# Side-chain chemistry at an antibody interface with a DUF35 protein

How can an antibody cover exposed hydrophobic side chains while accommodating the charges around them? This is the problem posed by a site on a DUF35 domain-containing protein from unclassified Candidatus Rokubacteria, where strands and a proline-rich loop present phenylalanine, leucine and valine among acidic and basic residues.

Target sequence: MSPEPAAGGHVVDFVPVLFPPENLKGLGRYVSVLVKLDTGCQAFGVFRGDPERLRVGTRMVVAHVDAEPDVPFFDVA

Starting antibody Fv: VH: QVQLQQSGPGLVKPSGTLSLTCAVSGASDDDDTYWSWVRQSPGRGLEWIGGIYFSPYTKYSPSLKSRVTMSVDQPKNQFSLHLTSVTAADTAVYYCARAGESDYYWGQGTLVTVSS VL: DIQLTQSPSSLSVSVGDRVTITCRASQAIFFHLAWYQQKPGKAPKLLLYAASELASGVPSRFSGSGSGTDFTLTISSLQPEDFATYYCQHVFVSSFFGGGTKVEIK

Modelled complex:
């Protein structure tokens, strides 16, 4: 367990992506997630798991930020 | 060549149920695709009703969620819409759609009139 | 709910004109916007997805720009087959269409 809680929030909504933008086509299938962060702001990010694992209210944590593509990835906590 | 053919009654009584079916022909590959219903009326424009994503993940428009059900019968290559408790506000042209690679295939449209 | 406001509601234009249509979202939708063309009696046709990506078979005279809340569709040189109604749609949380922009012959 990390000494600090991972940055995160809860799913507000999500949608599997049908037609990704060019810079995200290399990810294959992914889900766009809207996450209400613990700070109160909402953020868009990428979830690469099975959408059946998600519900409104699912706890998410920031998994990583890659240099390419430069987007936040969320995973289920 | 993928083609979507819609069927279902064009006249529905108030408080009744609107039921439409979209049959797909010429679809070669599975499986993992997106299905949707959209409707259009003169007073309301285009309105997304809902969609079914390749996993059995279904999402409905919030304004219709309490009255709408959509389903896929994969062996028959059919996609169905049921909208309950209809009123005159549900009078519209209804379209089914199926996602392709970077486009949609559309049904021909079905005018459904809700009238006594 | 995230509303989309299209402007203008209609345009009277000539073949060869540059046409610009705008769509403004009531809150940020990032790049999750699509544009459609529709002719009378026909189903809508996808033109652009992810704000700026051309759909299959769409001519390059169509282009899209914007991110966040303010988006534009541009037709660089209008052709006779481009007289139609154009709709934006956000494809993010719930899915709403804009009210449409009718592009008609002057």
């Amino acid at each position: 367990m990390s000494p600090e809680p991972a940055a995160g929030g809860h799913v507000v909504d999500f949608v599997p992506v049908l037609f990704p933008p060019e810079n995200l086509k290399g990810l294959g299938r992914y889900v766009s997630v809207l996450v209400k962060l613990d700070t109160g702001c909402q953020a868009f990010g990428v979830f690469r798991g099975d959408p059946e694992r998600l519900r409104v209210g699912t706890r998410m944590v920031v998994a990583h930020v890659d240099a390419e593509p430069d987007v936040p990835f969320f995973d289920v906590a | 060549q993928v083609q979507l053919q819609q069927s279902g009654p064009g006249l529905v009584k108030p408080s009744g149920t609107l039921s439409l079916t979209c049959a797909v022909s010429g679809a070669s590959d599975d499986d993992d695709t997106y299905w949707s219903w959209v409707r259009q009326s003169p007073g309301r424009g285009l309105e997304w009703i809902g969609g079914i994503y390749f996993s059995p993940y279904t999402k409905y428009s919030p304004s219709l969620k309490s009255r709408v059900t959509m389903s896929v019968d994969q062996p028959k290559n059919q996609f169905s819409l049921h909208l309950t408790s209809v009123t005159a506000a549900d009078t519209a042209v209804y379209y089914c759609a199926r996602a392709g690679e970077s486009d949609y295939y559309w049904g021909q449209g079905t005018l459904v009139t809700v009238s006594s | 709910d995230i509303q989309l406001t299209q402007s203008p509601s209609s345009l009277s234009v000539s073949v060869g004109d540059r046409v610009t249509i705008t769509c403004r979202a009531s809150q940020a939708i990032f790049f999750h916007l699509a544009w459609y063309q529709q002719k009378p009696g026909k189903a809508p046709k996808l033109l652009l997805y992810a704000a700026s990506e051309l759909a299959s078979g769409v001519p390059s005279r169509f282009s899209g720009s914007g991110s966040g809340t303010d988006f534009t569709l541009t037709i660089s040189s209008l052709q006779p087959e481009d007289f139609a109604t154009y709709y934006c749609q956000h494809v993010f949380v719930s899915s709403f269409f804009g009210g449409g922009t009718k592009v008609e012959i002057k």

All structures and binding outcomes here are computed predictions, not laboratory measurements. Numbering is sequential along each chain, rather than by an antibody scheme. Antibody residues carry the prefix VH or VL, and unprefixed residues belong to the target. The template is the best design so far, initially the starting Fv.

## VL Phe31Tyr + VL Val91Thr

Against the template, VL Phe31Tyr + VL Val91Thr likely wins on predicted binding. The CDR-L1 ring stays against Pro21 and Leu24 but leaves Phe44, while the threonine, like the valine, only grazes Val15. VL Phe92 gains contact with Asp13. Both substitutions add a hydroxyl, which may suit partly exposed positions, but neither can be credited alone. Both enter the template.

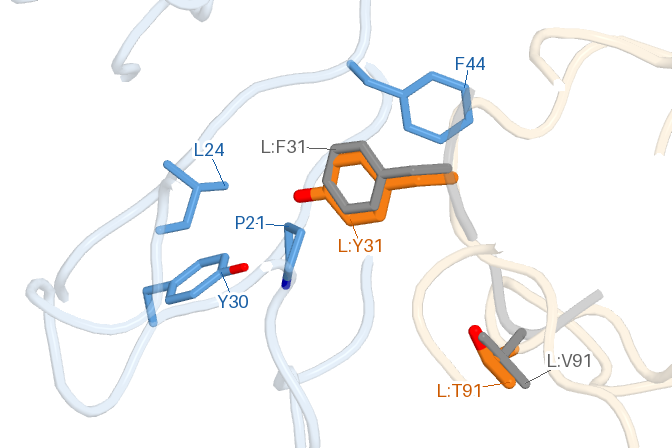
VL Phe31Tyr + VL Val91Thr, with old side chains gray, new ones orange, and target residues Pro21, Leu24, Tyr30 and Phe44 blue. The close-ups each come from a single predicted structure, whose polar contacts are dashed; the text follows the consensus of the predictions, so the two can differ.

## VH Tyr53Thr + VL Tyr31Ala

As modelled, VH Tyr53Thr + VL Tyr31Ala is probably a far worse binder. The CDR-H2 tyrosine spans Val15, Pro16 and Leu18, whereas threonine reaches only Pro16. The alanine gives up Pro21 and Leu24. Removing both rings presumably uncovers hydrophobic surface, and the template stands.

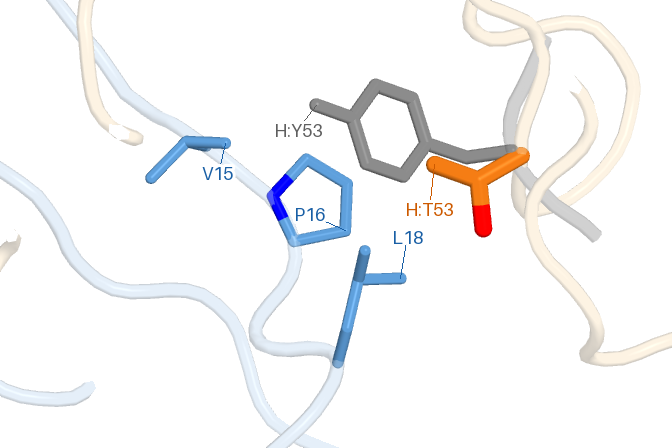
VH Tyr53Thr beside Val15, Pro16 and Leu18.

## VH Tyr34Arg + VL Ala28Gly

VH Tyr34Arg + VL Ala28Gly seems to leave predicted affinity intact. The CDR-H1 arginine retains Leu18 and hydrogen-bonds to the Pro16 backbone, while VL position 28 remains marginal to Phe44. VH Tyr57 gains a bond to Asp13 but leaves Pro16, and VH Tyr53 leaves Leu18. Gains and losses may cancel, and neither substitution is kept.

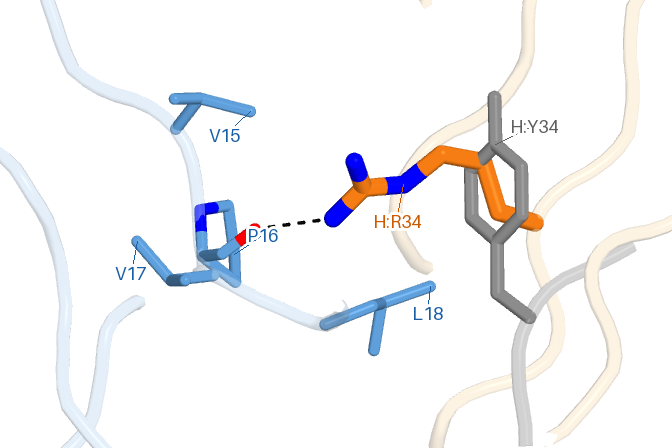
VH Tyr34Arg beside the target segment from Val15 to Leu18.

## VH Pro56Arg + VL Phe30Leu

VH Pro56Arg + VL Phe30Leu is predicted to beat the template on binding. Where the CDR-H2 proline hardly reaches Glu52, arginine lies against it and forms a salt bridge with Asp50. Leucine preserves its predecessor's contact with Phe44, although VL His32 loses its own. Pairing a cation with this acidic patch is a plausible, though not isolated, cause. Both substitutions are carried forward.

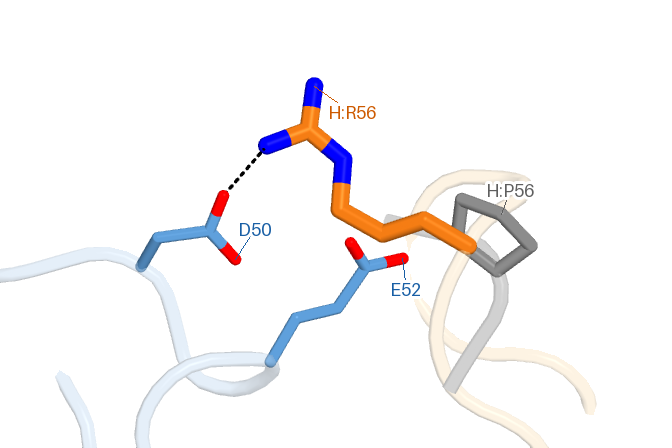
VH Pro56Arg with Asp50 and Glu52.

## VH Asp103Leu + VL Val93Ile

VH Asp103Leu + VL Val93Ile probably makes a weaker binder in the model. The CDR-H3 leucine only skims Phe19, as aspartate does, and isoleucine meets Asp13 as valine does. The extra hydrocarbon thus finds no new partner, while VH Asp32 loses a backbone hydrogen bond to Arg29 and VL Leu46 leaves Phe19. The template is unchanged.

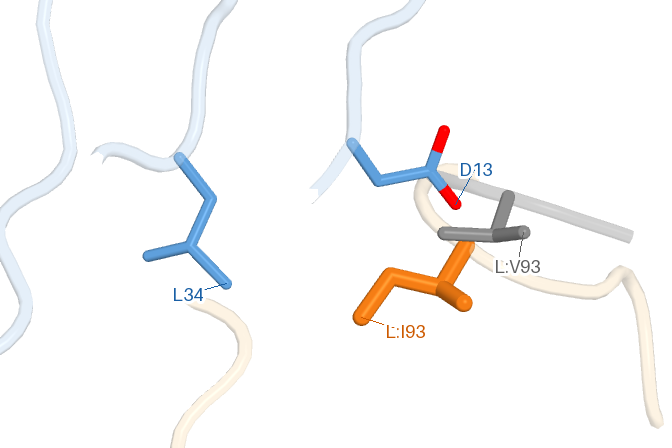
VL Val93Ile near Asp13 and Leu34.

## VH Ala99Leu + VH Tyr104Ser

VH Ala99Leu + VH Tyr104Ser appears to diminish computed affinity. Both original CDR-H3 residues touch Phe19. Leucine maintains that contact, but serine has no stable partner, and VL Leu46 also disengages from Phe19. A larger aliphatic group apparently cannot make up for the missing ring nearby, and the pair is set aside.

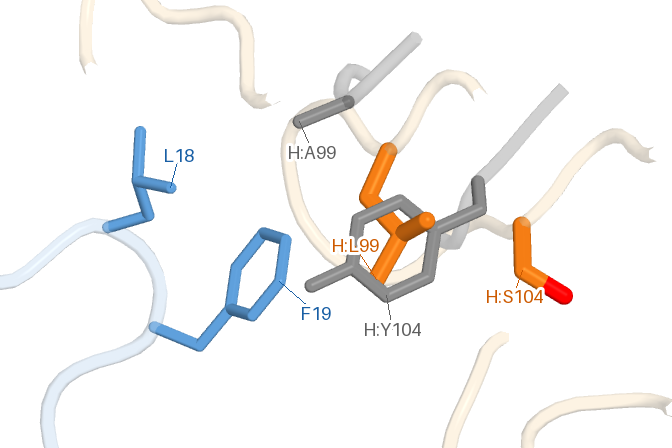
VH Ala99Leu + VH Tyr104Ser with Leu18 and Phe19.

## VH Lys59Arg + VL Val93Ala

Compared with the template, VH Lys59Arg + VL Val93Ala likely comes out ahead on predicted binding. The template's CDR-H2 lysine scarcely meets Asp13, whereas arginine forms a salt bridge with it. Alanine still touches the same aspartate, and VH Arg56 gains Pro51. The smaller VL residue may leave room for the broad guanidinium group, so the effects could be coupled. Both join the template.

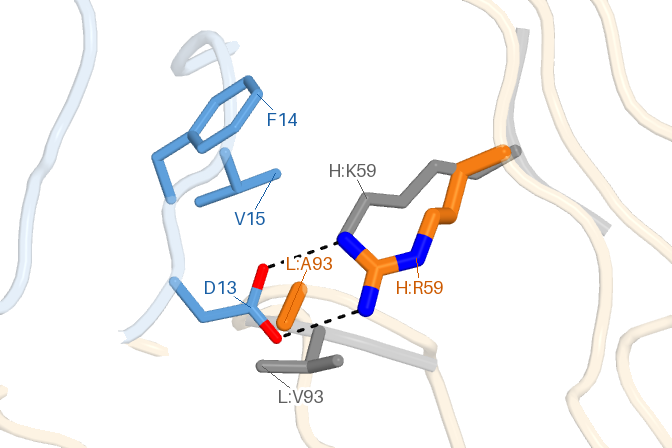
VH Lys59Arg + VL Val93Ala with Asp13, Phe14 and Val15.

## VH Ser55Asp + VL Tyr31Pro

VH Ser55Asp + VL Tyr31Pro is expected to be a much poorer binder. In the current template, VL Tyr31 covers Pro21 and Leu24 and hydrogen-bonds to Tyr30; proline does neither. The aspartate loses serine's faint contact with Glu52, perhaps through charge repulsion. Proline may also distort CDR-L1, since VL Leu30 leaves Phe44. Neither is retained.

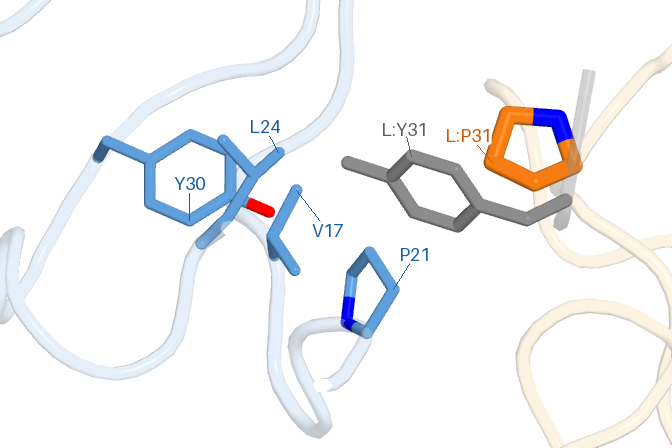
VL Tyr31Pro with Val17, Pro21, Leu24 and Tyr30.

## VH Gly100Gln + VL Phe92Ile

VH Gly100Gln + VL Phe92Ile seems to reduce predicted affinity sharply. The CDR-L3 phenylalanine lies across strand residues Asp13, Phe14, Val15, Leu34 and Phe44, of which isoleucine keeps only Phe44. Glutamine forfeits glycine's slight contact with Phe19. A branched side chain probably cannot span the strands as a flat ring does, and the template stays.

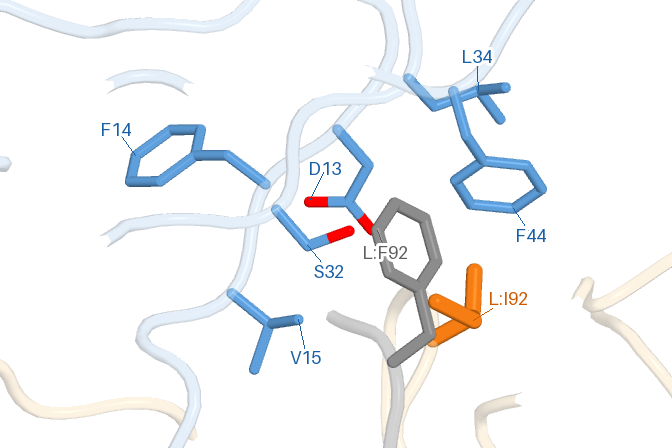
VL Phe92Ile among Asp13, Phe14, Val15, Leu34 and Phe44.

## VH Asp32Glu + VH Tyr34Val

VH Asp32Glu + VH Tyr34Val likely ties with the template on modelled binding. Glutamate loses the salt bridge to Arg29, while valine still meets Leu18. VH Tyr53 leaves Leu18, but VH Ala99 reaches it and VH Phe54 gains Val17. Either the bridge contributes little or the repacking compensates. The pair is not adopted.

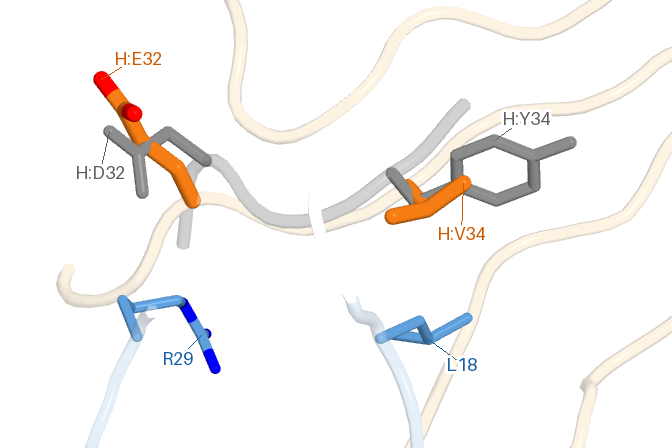
VH Asp32Glu + VH Tyr34Val with Leu18 and Arg29.

## VH Tyr104Asp + VL Phe92Asn

By prediction, VH Tyr104Asp + VL Phe92Asn is probably a far weaker binder. Aspartate abandons Phe19. Asparagine hydrogen-bonds to Ser32 but retains only Val15 from the phenylalanine's partners. A new polar bond seems poor compensation for removing rings from separate hydrophobic patches, and the template stands.

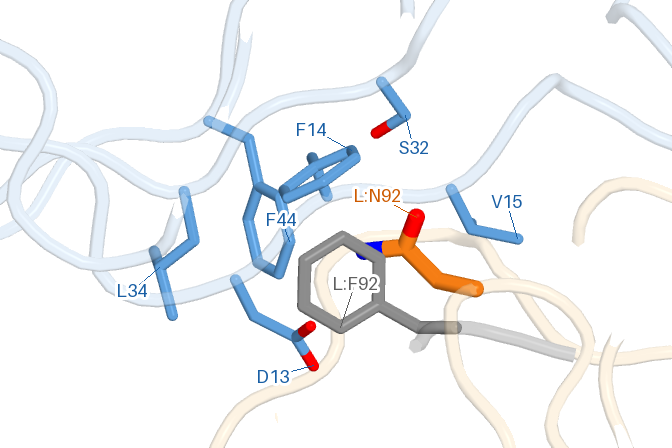
VL Phe92Asn with Val15, Ser32, Leu34 and Phe44.

## VH Tyr57Arg + VL Leu30Phe

VH Tyr57Arg + VL Leu30Phe appears to lower predicted affinity. The tyrosine rests on Phe14, Pro16 and Pro51. Arginine keeps Phe14, bonds to the backbones of Pro51 and Leu54, and pairs with Glu52, while the restored VL phenylalanine still meets Phe44. The polar gains may not repay the cost of desolvation and lost proline packing, although the reversion could also contribute. Both are discarded.

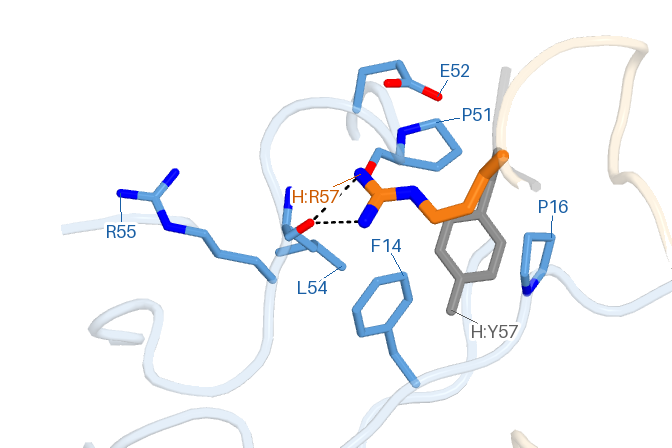
VH Tyr57Arg with Phe14, Pro16, Pro51, Glu52 and Leu54.

## VH Arg56Ile + VL Phe92Leu

Against the template, VH Arg56Ile + VL Phe92Leu likely loses on computed binding. Isoleucine touches Glu52 but surrenders Pro51 and the Asp50 salt bridge. Leucine holds only Phe44, and VL Ala93 leaves Asp13. Hydrophobicity alone seems insufficient, though the loss cannot be apportioned between the positions. The template is retained.

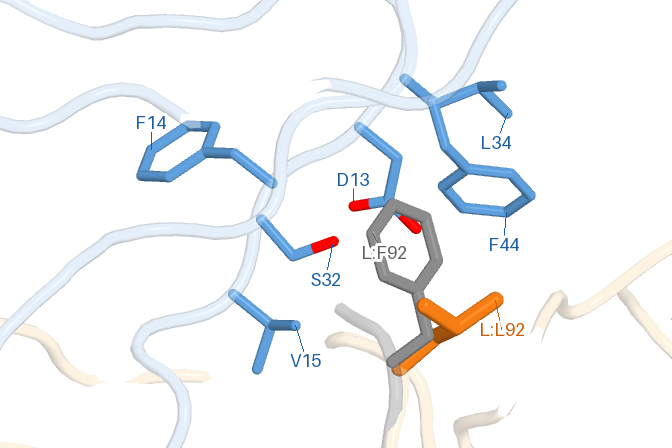
VL Phe92Leu among Asp13, Phe14, Val15, Leu34 and Phe44.

## VL Leu30Lys + VL Tyr31Ile

VL Leu30Lys + VL Tyr31Ile is probably a poorer binder, as modelled. Lysine keeps Phe44, presumably through its methylene groups. Isoleucine retains Pro21 but loses Leu24 and the hydrogen bond to Tyr30, suggesting that it lacks the reach this loop requires. Neither is carried forward.

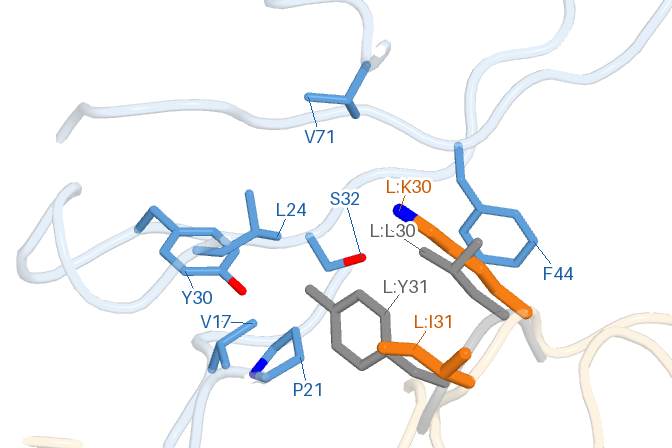
VL Leu30Lys + VL Tyr31Ile with Pro21, Leu24, Tyr30 and Phe44.

## VH Tyr34Ile + VL Tyr31Lys

VH Tyr34Ile + VL Tyr31Lys seems to weaken predicted affinity. Isoleucine preserves the Leu18 contact, but lysine merely brushes Pro21 and loses Leu24 and Tyr30. Because other replacements of VH Tyr34 occur in neutral designs, the missing VL ring is the likelier cause. The template remains.

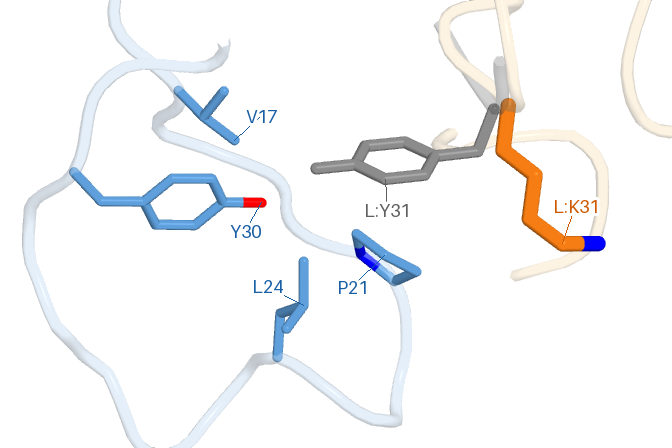
VL Tyr31Lys with Val17, Pro21, Leu24 and Tyr30.

## VL Tyr31Phe + VL Phe92Gln

VL Tyr31Phe + VL Phe92Gln likely falls far behind the template on predicted binding. The new phenylalanine keeps Pro21 and Leu24 and adds Val71, but cannot hydrogen-bond to Tyr30. Glutamine bonds to Ser32 and touches Phe44, relinquishing the other strand contacts. An amide again appears to be a poor replacement for that ring, though the lost hydroxyl may also matter. Neither is kept.

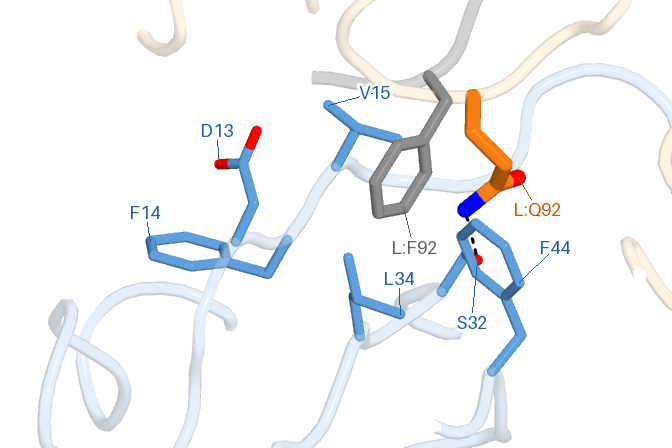
VL Phe92Gln with Val15, Ser32, Leu34 and Phe44.

## VH Asp103Ile + VL Leu30Asn

VH Asp103Ile + VL Leu30Asn is probably neutral for modelled binding. Isoleucine stays at the fringe of Phe19, and asparagine meets Phe44 as leucine does, although VH Arg56 loses Pro51. Both positions appear tolerant of altered polarity, and the template is unchanged.

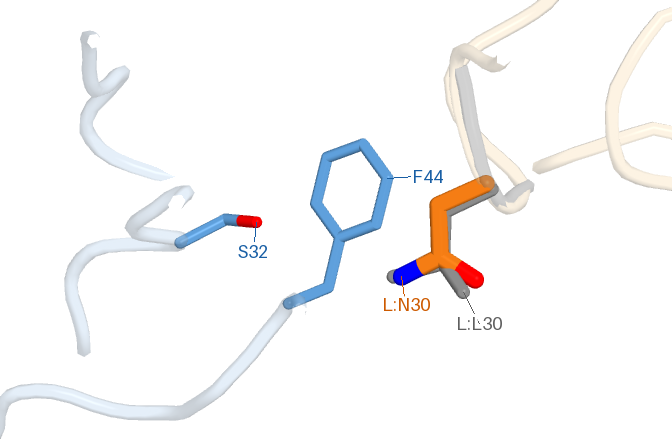
VL Leu30Asn near Ser32 and Phe44.

## VH Pro56Arg + VH Lys59Arg + VL Phe30Leu + VL Phe31Tyr + VL Val91Thr + VL Val93Ala

The best design overall combines these substitutions. It is predicted to bind far better than the starting Fv, with a confidently modelled interface.

Final sequence: VH: QVQLQQSGPGLVKPSGTLSLTCAVSGASDDDDTYWSWVRQSPGRGLEWIGGIYFSRYTRYSPSLKSRVTMSVDQPKNQFSLHLTSVTAADTAVYYCARAGESDYYWGQGTLVTVSS VL: DIQLTQSPSSLSVSVGDRVTITCRASQAILYHLAWYQQKPGKAPKLLLYAASELASGVPSRFSGSGSGTDFTLTISSLQPEDFATYYCQHTFASSFFGGGTKVEIK

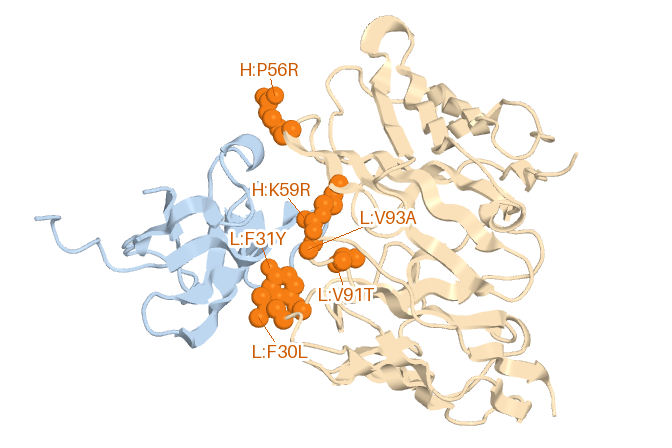
The whole final complex, with the target pale blue, the antibody pale orange and side chains that differ from the start as orange spheres.

The predictions favor aromatic coverage of the target's hydrophobic surface. VL Phe92 spans the strands, and VL Tyr31 covers Pro21 and Leu24 while bonding to Tyr30. VH Tyr53 and VH Tyr57 line the stretch from Phe14 to Leu18, and VH Tyr104 meets Phe19. Every design that removes one of these rings fares worse, although always alongside another substitution.

Around this core, the predictions favor arginine at VH positions 56 and 59, facing Asp50 and Asp13 respectively, with a small residue at VL position 93. VH position 34 and VL position 30 appear more permissive, keeping their contacts through varied side chains.

The changes to avoid, on this evidence, are exchanging core rings for aliphatic or polar groups, even when new hydrogen bonds form, and adding bulk that reaches no new target surface.